User: How does a nanobody grip a surface where aromatic and aliphatic side chains lie among acids and arginines? It has to cover the greasy parts while leaving each charge with water or a partner. The site is a largely beta-stranded face of the Streptococcus preprotein translocase subunit SecB.

Target: MAIISFEDYAIDNVSFLTNTMFEGADDSGKLHTEVSFSAEIGISYENARSYVIIKTQIGNCKSEIDSTEVKHVPFQLEVDIRGIYSLNFSDFKSVDNLKDILSTNAIAILYPYLRSFVSTLTAQVNSFPAYVLPVVNFAETLRENNLVEYWGFDELPLNIFNN

Starting nanobody: EVQLLESGGGLVQPGGSLRLSCAASGFYFEFFSMSWVRQAPGKGPEWVSGINVWGGTTYYADSVKGRFTISRDNSKNTLYLQMNSLRAEDTAVYYCAKGRRISSSPHDIGYRGQGTLVTVSS

Folding the sequences together gives this model.
Amino acid sequence: MAIISFEDYAIDNVSFLTNTMFEGADDSGKLHTEVSFSAEIGISYENARSYVIIKTQIGNCKSEIDSTEVKHVPFQLEVDIRGIYSLNFSDFKSVDNLKDILSTNAIAILYPYLRSFVSTLTAQVNSFPAYVLPVVNFAETLRENNLVEYWGFDELPLNIFNN
Amino acid sequence: EVQLLESGGGLVQPGGSLRLSCAASGFYFEFFSMSWVRQAPGKGPEWVSGINVWGGTTYYADSVKGRFTISRDNSKNTLYLQMNSLRAEDTAVYYCAKGRRISSSPHDIGYRGQGTLVTVSS
């Protein structure tokens, strides 16, 4: 049985900009689609629910970037995807255990939806091949780089856990 | 579908009190900042009060500080505004408003209800 129950997801923000200065791959044959991620995890004691938000940017073609580098950036895409999970606090040993499960299992459940959305959106632009986010241990990457924010955990009563 | 349904408005004399309620549905209420916005006849909307998701931190426009109290009950998906010491200039349609995104500022309004009329008159 899953320790957290996935209720739904939504795309809360999408911003897509095709780069009109795009000239194709660089001399090495690479498109400049640098990706950045961060995550936010919040918890509700009253309703025994959590949210996870993955904030993603792919590419950067804003005017302040060196125009030479911009020529190889095909687009800029920002996507915020959110998952909602229900849970029972007595299934966890501590606040740290709860954070660990949410930052691993909850993120891992949500990430494939982000991958699917990005590949579908970029394919439909029809200007270049679809962009596909990698299949990696995404949760581990976020945690090891301190890219996860936690909200509402300091207010949880300590006596609600199974310790 | 997001729905915000305000109630509790009415006619009241200066110095009186009213309590507004807002029943929320169609979203995870507990994860959104909420606010009250009012619009007096012939004027633009005015932000009145907001309440944060975390810790229940409350914010008030200077014109209502000390007289109005915002609160929420996440288990009932309900937002409240207790209005005391009402004045004629408080006459307006009062709107319940939902934050644009999860955990956004209570000033960042993404959706509002249809409103409830408050009239303060002798």
């Amino acid at each position: 049985m899953a320790i957290i129950s996935f209720e739904d997801y939504a795309i809360d923000n999408v911003s897509f900009l095709t780069n009109t200065m795009f000239e194709g791959a660089d001399d090495s044959g690479k498109l400049h689609t640098e990706v950045s991620f961060s995550a936010e995890i919040g918890i509700s004691y009253e309703n025994a629910r959590s949210y996870v938000i993955i904030k993603t940017q792919i590419g950067n073609c804003k005017s302040e970037i060196d125009s030479t580098e911009v020529k190889h950036v095909p687009f800029q895409l920002e996507v915020d995807i959110r998952g909602i999970y229900s849970l029972n606090f007595s299934d966890f040993k501590s606040v740290d255990n709860l954070k660990d499960i949410l930052s691993t299992n909850a993120i891992a459940i949500l990430y494939p939806y982000l991958r699917s959305f990005v590949s579908t959106l970029t394919a439909q632009v029809n200007s270049f091949p679809a962009y596909v986010l990698p299949v990696v241990n995404f949760a581990e990457t976020l945690r090891e780089n301190n890219l996860v924010e936690y909200w509402g955990f300091d207010e949880l009563p300590l006596n609600i856990f199974n310790n | 579908e997001v729905q915000l349904l305000e109630s509790g408005g009415g006619l009241v004399q200066p110095g009186g009190s009213l309590r507004l309620s807002c029943a929320a549905s169609g979203f995870y209420f507990e994860f959104f900042s909420m606010s009250w916005v009012r619009q007096a006849p012939g004027k633009g909307p005015e932000w009145v009060s907001g309440i944060n998701v975390w810790g229940g931190t409350t914010y008030y426009a200077d014109s209502v500080k000390g007289r109005f109290t915002i609160s929420r009950d996440n288990s009932k998906n309900t937002l409240y505004l207790q209005m005391n010491s009402l004045r004629a200039e408080d006459t307006a349609v009062y709107y319940c408003a939902k934050g644009r995104r999860i955990s956004s500022s209570p000033h960042d309004i993404g959706y509002r209800g249809q409103g409830t009329l408050v009239t303060v008159s002798s």

Advisor: We can compare each round of mutations with the incumbent, the best design so far. Every structure and effect here is predicted, and none comes from measurement. Residues are numbered sequentially along each chain, without an antibody numbering scheme.

User: The first round is Trp54Phe+Ser103Arg. What happens?

Advisor: Computed binding goes down sharply. In the starting design, Trp54 of CDR2 rests against target Gly42, Tyr51, Trp151 and Gly152, while Ser103 of CDR3 grazes target Glu40 and Tyr51. The mutations shrink a ring and add a long cation. The variant has no reliable placement, so its contacts cannot explain the loss, and the start remains the incumbent.

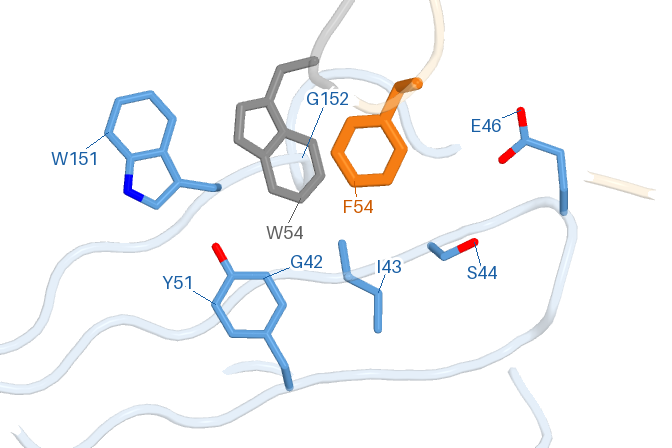
Trp54Phe overlaid on the incumbent's pose, with the old side chain gray, the new one orange, and target residues including Tyr51 and Trp151 blue. In every panel, a dashed line is a polar contact in that particular model; only those that persist from model to model count as bonds in the text.

User: What about Trp54Phe+Arg100Leu?

Advisor: This pair is predicted to weaken binding greatly and is dropped. Arg100 in CDR3 has no lasting contact with the target, so any effect of leucine there may be indirect, perhaps through loop shape. The new complex is too uncertain to read, and neither mutation can be blamed individually.

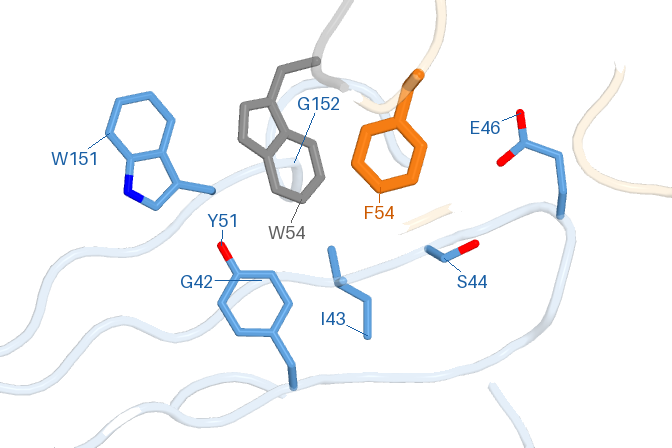
Trp54Phe laid onto the incumbent's pose near target Gly42, Tyr51 and Trp151.

User: And Tyr28Trp+Gly55Glu?

Advisor: The variant is predicted to bind far more weakly. Tyr28 in CDR1 hydrogen-bonds to target Glu7 and Asp8 and lies against target Asp8, Arg49 and Ile84. Gly55 in CDR2 just reaches target Glu155. Tryptophan lacks the hydroxyl, and glutamate could repel that nearby acid, but without a dependable pose both explanations are inferences.

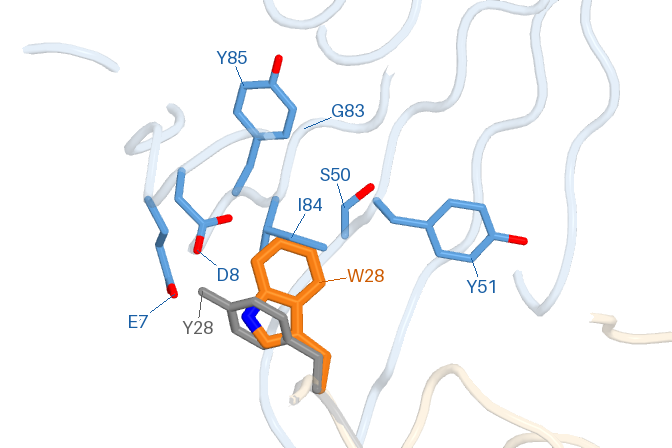
Tyr28Trp superimposed on the incumbent's pose beside target Glu7, Asp8 and Ile84.

User: How does Trp54Tyr+Ser103Lys fare?

Advisor: Computed binding falls steeply. Tyrosine replaces the indole next to target Tyr51 and Trp151 with a smaller, hydroxyl-bearing ring. Lysine could in principle pair with target Glu40, but the variant settles into no clear arrangement that would show this. The start stays in place.

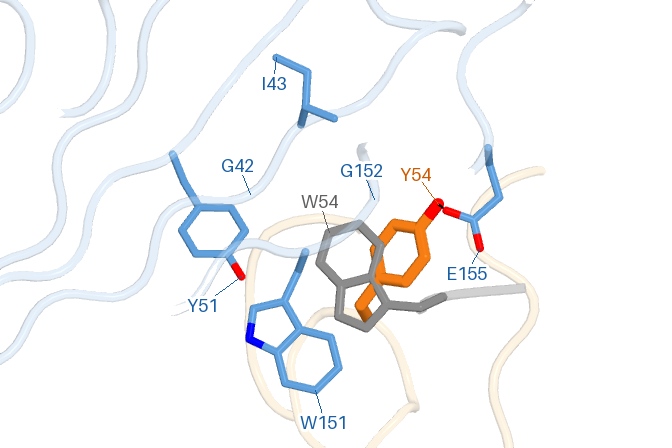
Trp54Tyr with target Tyr51, Trp151, Gly152 and Glu155.

User: What does Ile102Pro+Ser103Arg do?

Advisor: It is predicted to weaken binding severely. Ile102 in CDR3 nestles against target Tyr51, Ile53 and Arg82. Proline offers less hydrophobic reach and constrains the backbone, which might also misdirect the neighboring arginine. The new contacts cannot be assigned with any confidence.

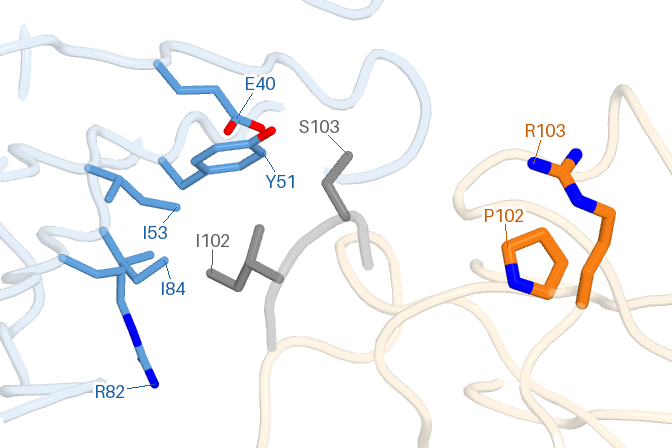
Ile102Pro+Ser103Arg overlaid on the incumbent's pose near target Glu40, Tyr51, Ile53 and Arg82.

User: Suppose the mutations are Tyr28Phe+Ile102Glu?

Advisor: Much weaker binding is predicted, with no trustworthy pose. Phenylalanine keeps the ring at 28 but lacks the hydroxyl suited to target Glu7 and Asp8. Glutamate at 102 brings charge to the nonpolar surface of target Tyr51 and Ile53, a cost that target Arg82 may not repay. Either change could be responsible.

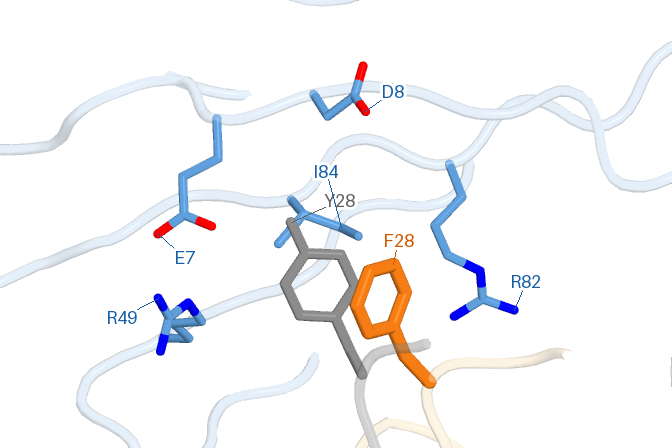
Tyr28Phe with target Glu7, Asp8, Arg49 and Ile84.

User: What comes of Trp54Phe+Arg101Ser?

Advisor: Computed binding goes down a long way. Arg101 in CDR3 forms a salt bridge with target Asp80 and leans on target Asn13. Serine is short and neutral, so it presumably gives up both while the ring at 54 also shrinks. Where this variant sits is unresolved.

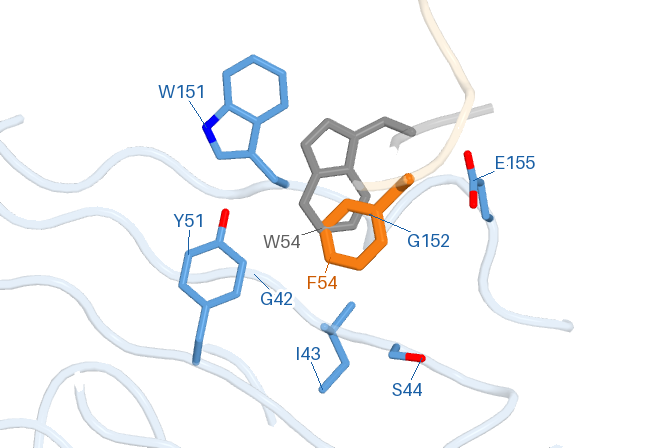
Trp54Phe among target Gly42, Tyr51, Trp151 and Glu155.

User: And Trp54Phe+Arg101Tyr?

Advisor: This one is predicted to bind more weakly than the start, though the loss is less severe. Phe54 keeps target Trp151 and Gly152 but loses target Gly42 and Tyr51. Tyr101 only brushes target Asp12, and the salt bridge is gone. Elsewhere, binder Tyr28 stops packing against target Asp8. The cost may be spread over these losses, and the start is still the incumbent.

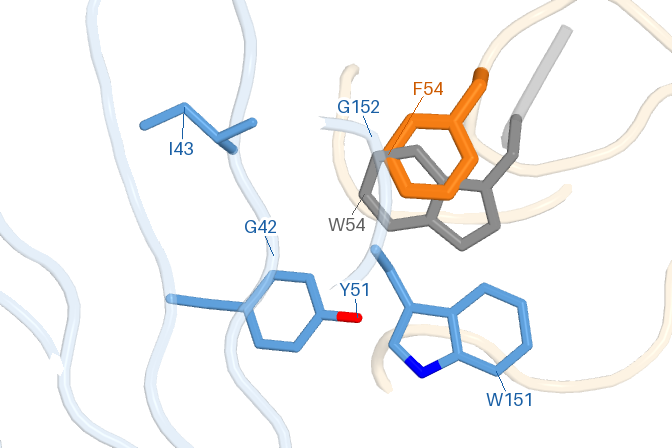
Trp54Phe beside target Tyr51, Trp151 and Gly152.

User: What happens with Ser103Arg+His107Phe?

Advisor: Computed binding goes up, and this variant becomes the incumbent. Where serine only skimmed the surface, Arg103 makes a salt bridge with target Glu40 and lies along both that residue and target Trp151. Position 107, also in CDR3, has no persistent target contact before or after. Arginine's reach and charge are the visible explanation, but Arg103 also appears in two losing pairs, and an indirect contribution from Phe107 remains possible.

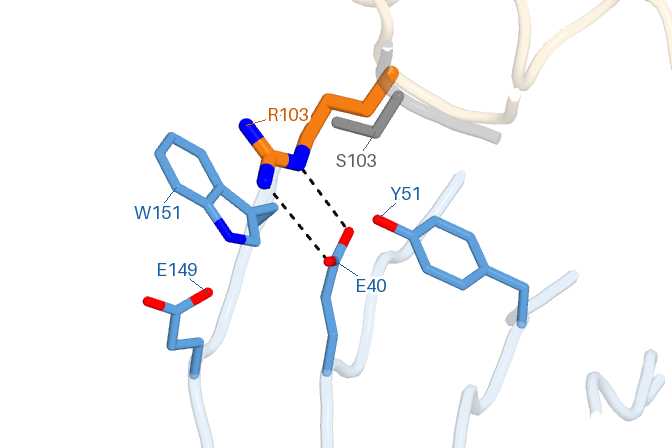
Ser103Arg with target Glu40, Tyr51, Glu149 and Trp151.

User: On that background, what does Phe31Ile+Ile102Met do?

Advisor: It is predicted to weaken binding drastically. Phe31 in CDR1 is surrounded by target Ile43, Ser44, Arg49, Ser50, Tyr51 and Ile84. A branched isoleucine probably cannot fill that space as a flat ring does, while methionine puts a more flexible chain by target Ile53. No convincing pose emerges, and the incumbent holds.

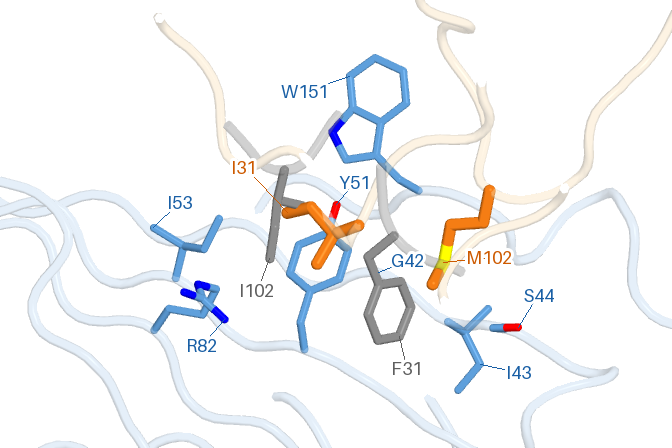
Phe31Ile+Ile102Met with target Ile43, Tyr51, Ile53 and Arg82.

User: How about Phe31Met+Ile102Val?

Advisor: Computed binding again drops heavily. Both residues stay hydrophobic, but position 31 loses its ring and position 102 loses a carbon. Since both original side chains touch target Tyr51, shape may matter there as well as greasiness, although the variant's geometry is too doubtful to confirm it.

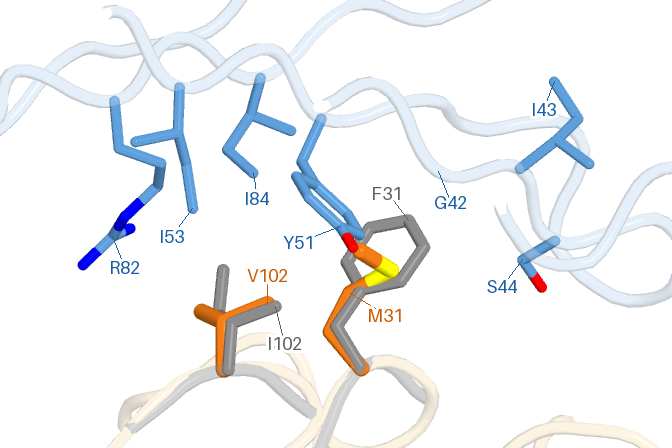
Phe31Met+Ile102Val laid onto the incumbent's pose near target Tyr51, Ile53 and Ile84.

User: What is the result of Phe32Tyr+Trp54Phe?

Advisor: The pair is predicted to strengthen binding, and both mutations join Arg103 and Phe107 in the new incumbent. In the preceding incumbent, Trp54 contacts target Gly42, Trp151, Gly152 and Glu155 and hydrogen-bonds to the backbone of target Ile43. Phe54 gives up that bond and sits against target Tyr51, Trp151 and Gly152, while the backbone of binder Gly55 gains a hydrogen bond to target Glu155. In CDR1, Tyr32 lightly touches target Arg82, where Phe32 had no steady partner.

The smaller ring may let CDR2 settle differently. Because Phe54 also features in several losing pairs, its value seems to depend on its surroundings, and neither mutation earns the credit alone.

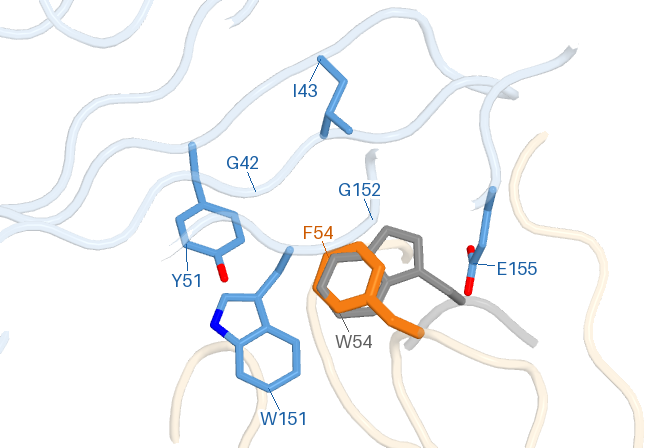
Trp54Phe with target Ile43, Tyr51, Trp151 and Glu155.

User: Where does Arg101Asn+Arg103Val lead?

Advisor: To far weaker predicted binding. In this incumbent, Arg101 only grazes target Asp12, Asn13 and Asp80, whereas Arg103 pairs with target Glu40 and rests on target Trp151. The variant cannot be placed reliably, but removing both cations from an acidic region plausibly hurts, and valine cannot make the salt bridge.

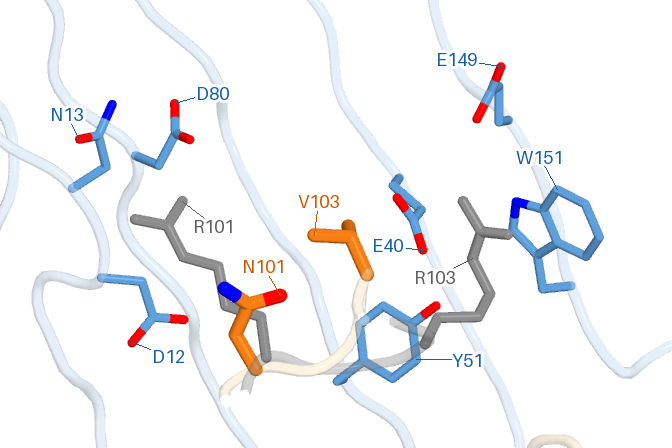
Arg101Asn+Arg103Val overlaid on the incumbent's pose near target Asp12, Glu40, Asp80 and Trp151.

User: And Phe31Leu+Gly55Asn?

Advisor: Computed binding goes down markedly, and the new contacts are uncertain. Leucine lacks the aromatic face that Phe31 presents around target Arg49 and Tyr51. Asparagine adds a side chain where glycine's backbone bonds to target Glu155, and might crowd that approach. Neither is kept.

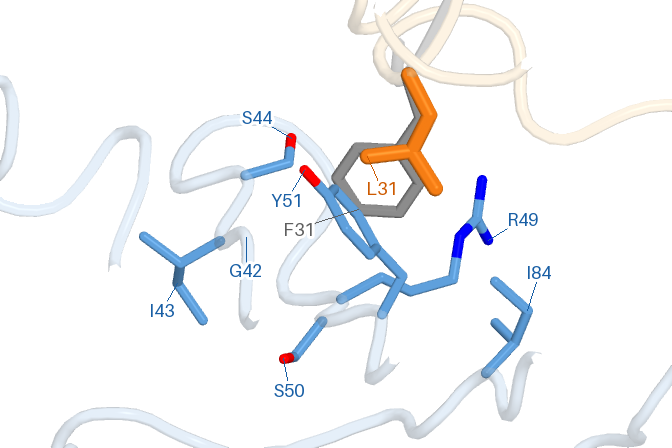
Phe31Leu superimposed on the incumbent's pose among target Ile43, Arg49, Tyr51 and Ile84.

User: What about Gly55Lys+Arg101Ser?

Advisor: The variant is predicted to bind much more weakly. Lysine might seem a match for target Glu155, but the existing bond comes from the binder's backbone and may rely on glycine's small size. Serine also removes a charge near target Asp12 and Asp80. With no credible pose, the cause stays open.

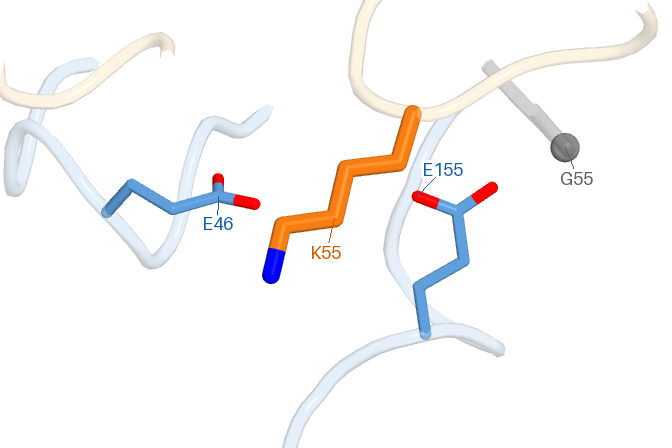
Gly55Lys laid onto the incumbent's pose beside target Glu46 and Glu155.

User: How does Tyr28Phe+Phe31Ile compare?

Advisor: Its computed binding is far below the incumbent's. CDR1 loses both the hydroxyl facing target Glu7 and Asp8 and the ring lying against target Ile43 and Tyr51. No firm placement results. Each mutation has appeared in another losing pair, which suggests that the original residues matter without isolating either.

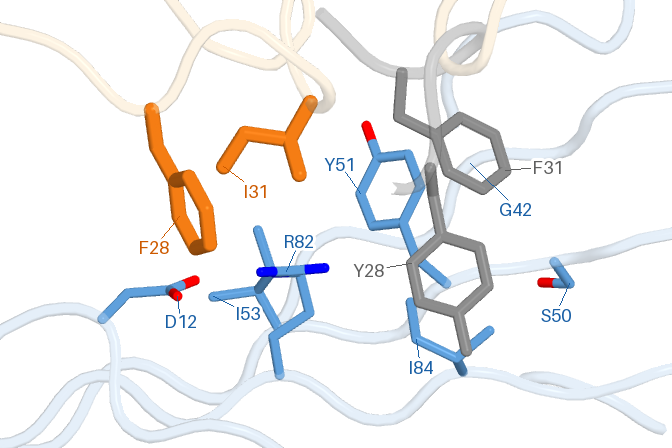
Tyr28Phe+Phe31Ile with target Ser50, Tyr51, Arg82 and Ile84.

User: What does Glu30Asn+Arg103Leu give?

Advisor: It is predicted to weaken binding greatly, so the incumbent stands. Glu30 in CDR1 forms a salt bridge with target Arg49, hydrogen-bonds to target Asn47 and touches target Ser44. Arg103 supplies the opposite charge to target Glu40. Neutral replacements cannot keep either ion pair, a likely reason for the loss, though the variant's own contacts are unclear.

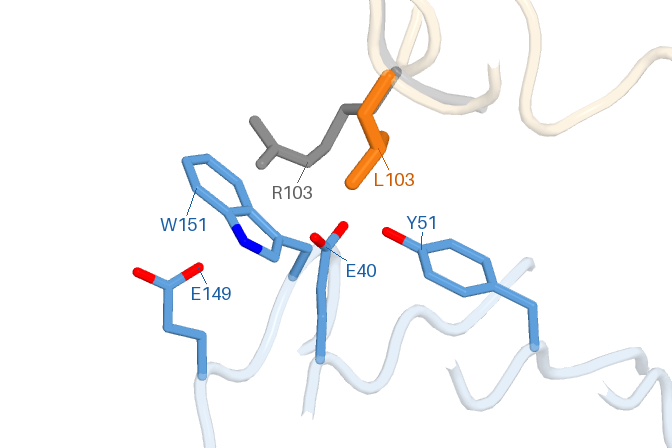
Arg103Leu overlaid on the incumbent's pose near target Glu40, Glu149 and Trp151.

User: Which design comes out best overall?

Advisor: The one carrying Phe32Tyr+Trp54Phe+Ser103Arg+His107Phe. It is predicted to bind far more tightly than the start, with moderate confidence in the modelled interface.

Its sequence: EVQLLESGGGLVQPGGSLRLSCAASGFYFEFYSMSWVRQAPGKGPEWVSGINVFGGTTYYADSVKGRFTISRDNSKNTLYLQMNSLRAEDTAVYYCAKGRRIRSSPFDIGYRGQGTLVTVSS

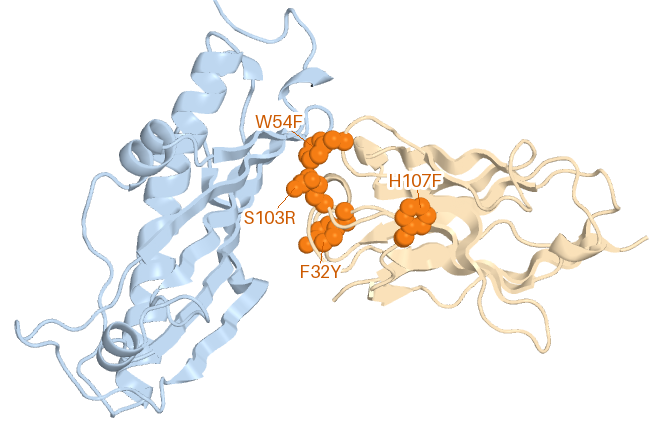
The whole final complex, with the target pale blue, the binder pale orange, and side chains that differ from the start as orange spheres.

User: So what does this target want from a binder?

Advisor: The predictions favor closely fitted hydrophobic side chains around target Tyr51: phenylalanine at binder position 31, isoleucine at 102, and an aromatic ring at 54 that also meets target Trp151. In the best design that ring is phenylalanine, accompanied by Tyr32.

Around this core they favor matched polar partners. Binder Tyr28 offers hydrogen bonds to target Glu7 and Asp8, binder Glu30 pairs with target Arg49, and binder Arg103 pairs with target Glu40. Backbone hydrogen bonds link binder Gly55 to target Glu155, and the binder's framework residues Asn74 and Ser75 to target Asn47.

They disfavor variants that put an aliphatic residue at 31, remove the hydroxyl at 28, reshape 102, add a side chain at 55, or neutralize Glu30 or the CDR3 arginines. All of these mutations come in pairs, so each preference is an inference, and a side chain is best judged together with its neighbors.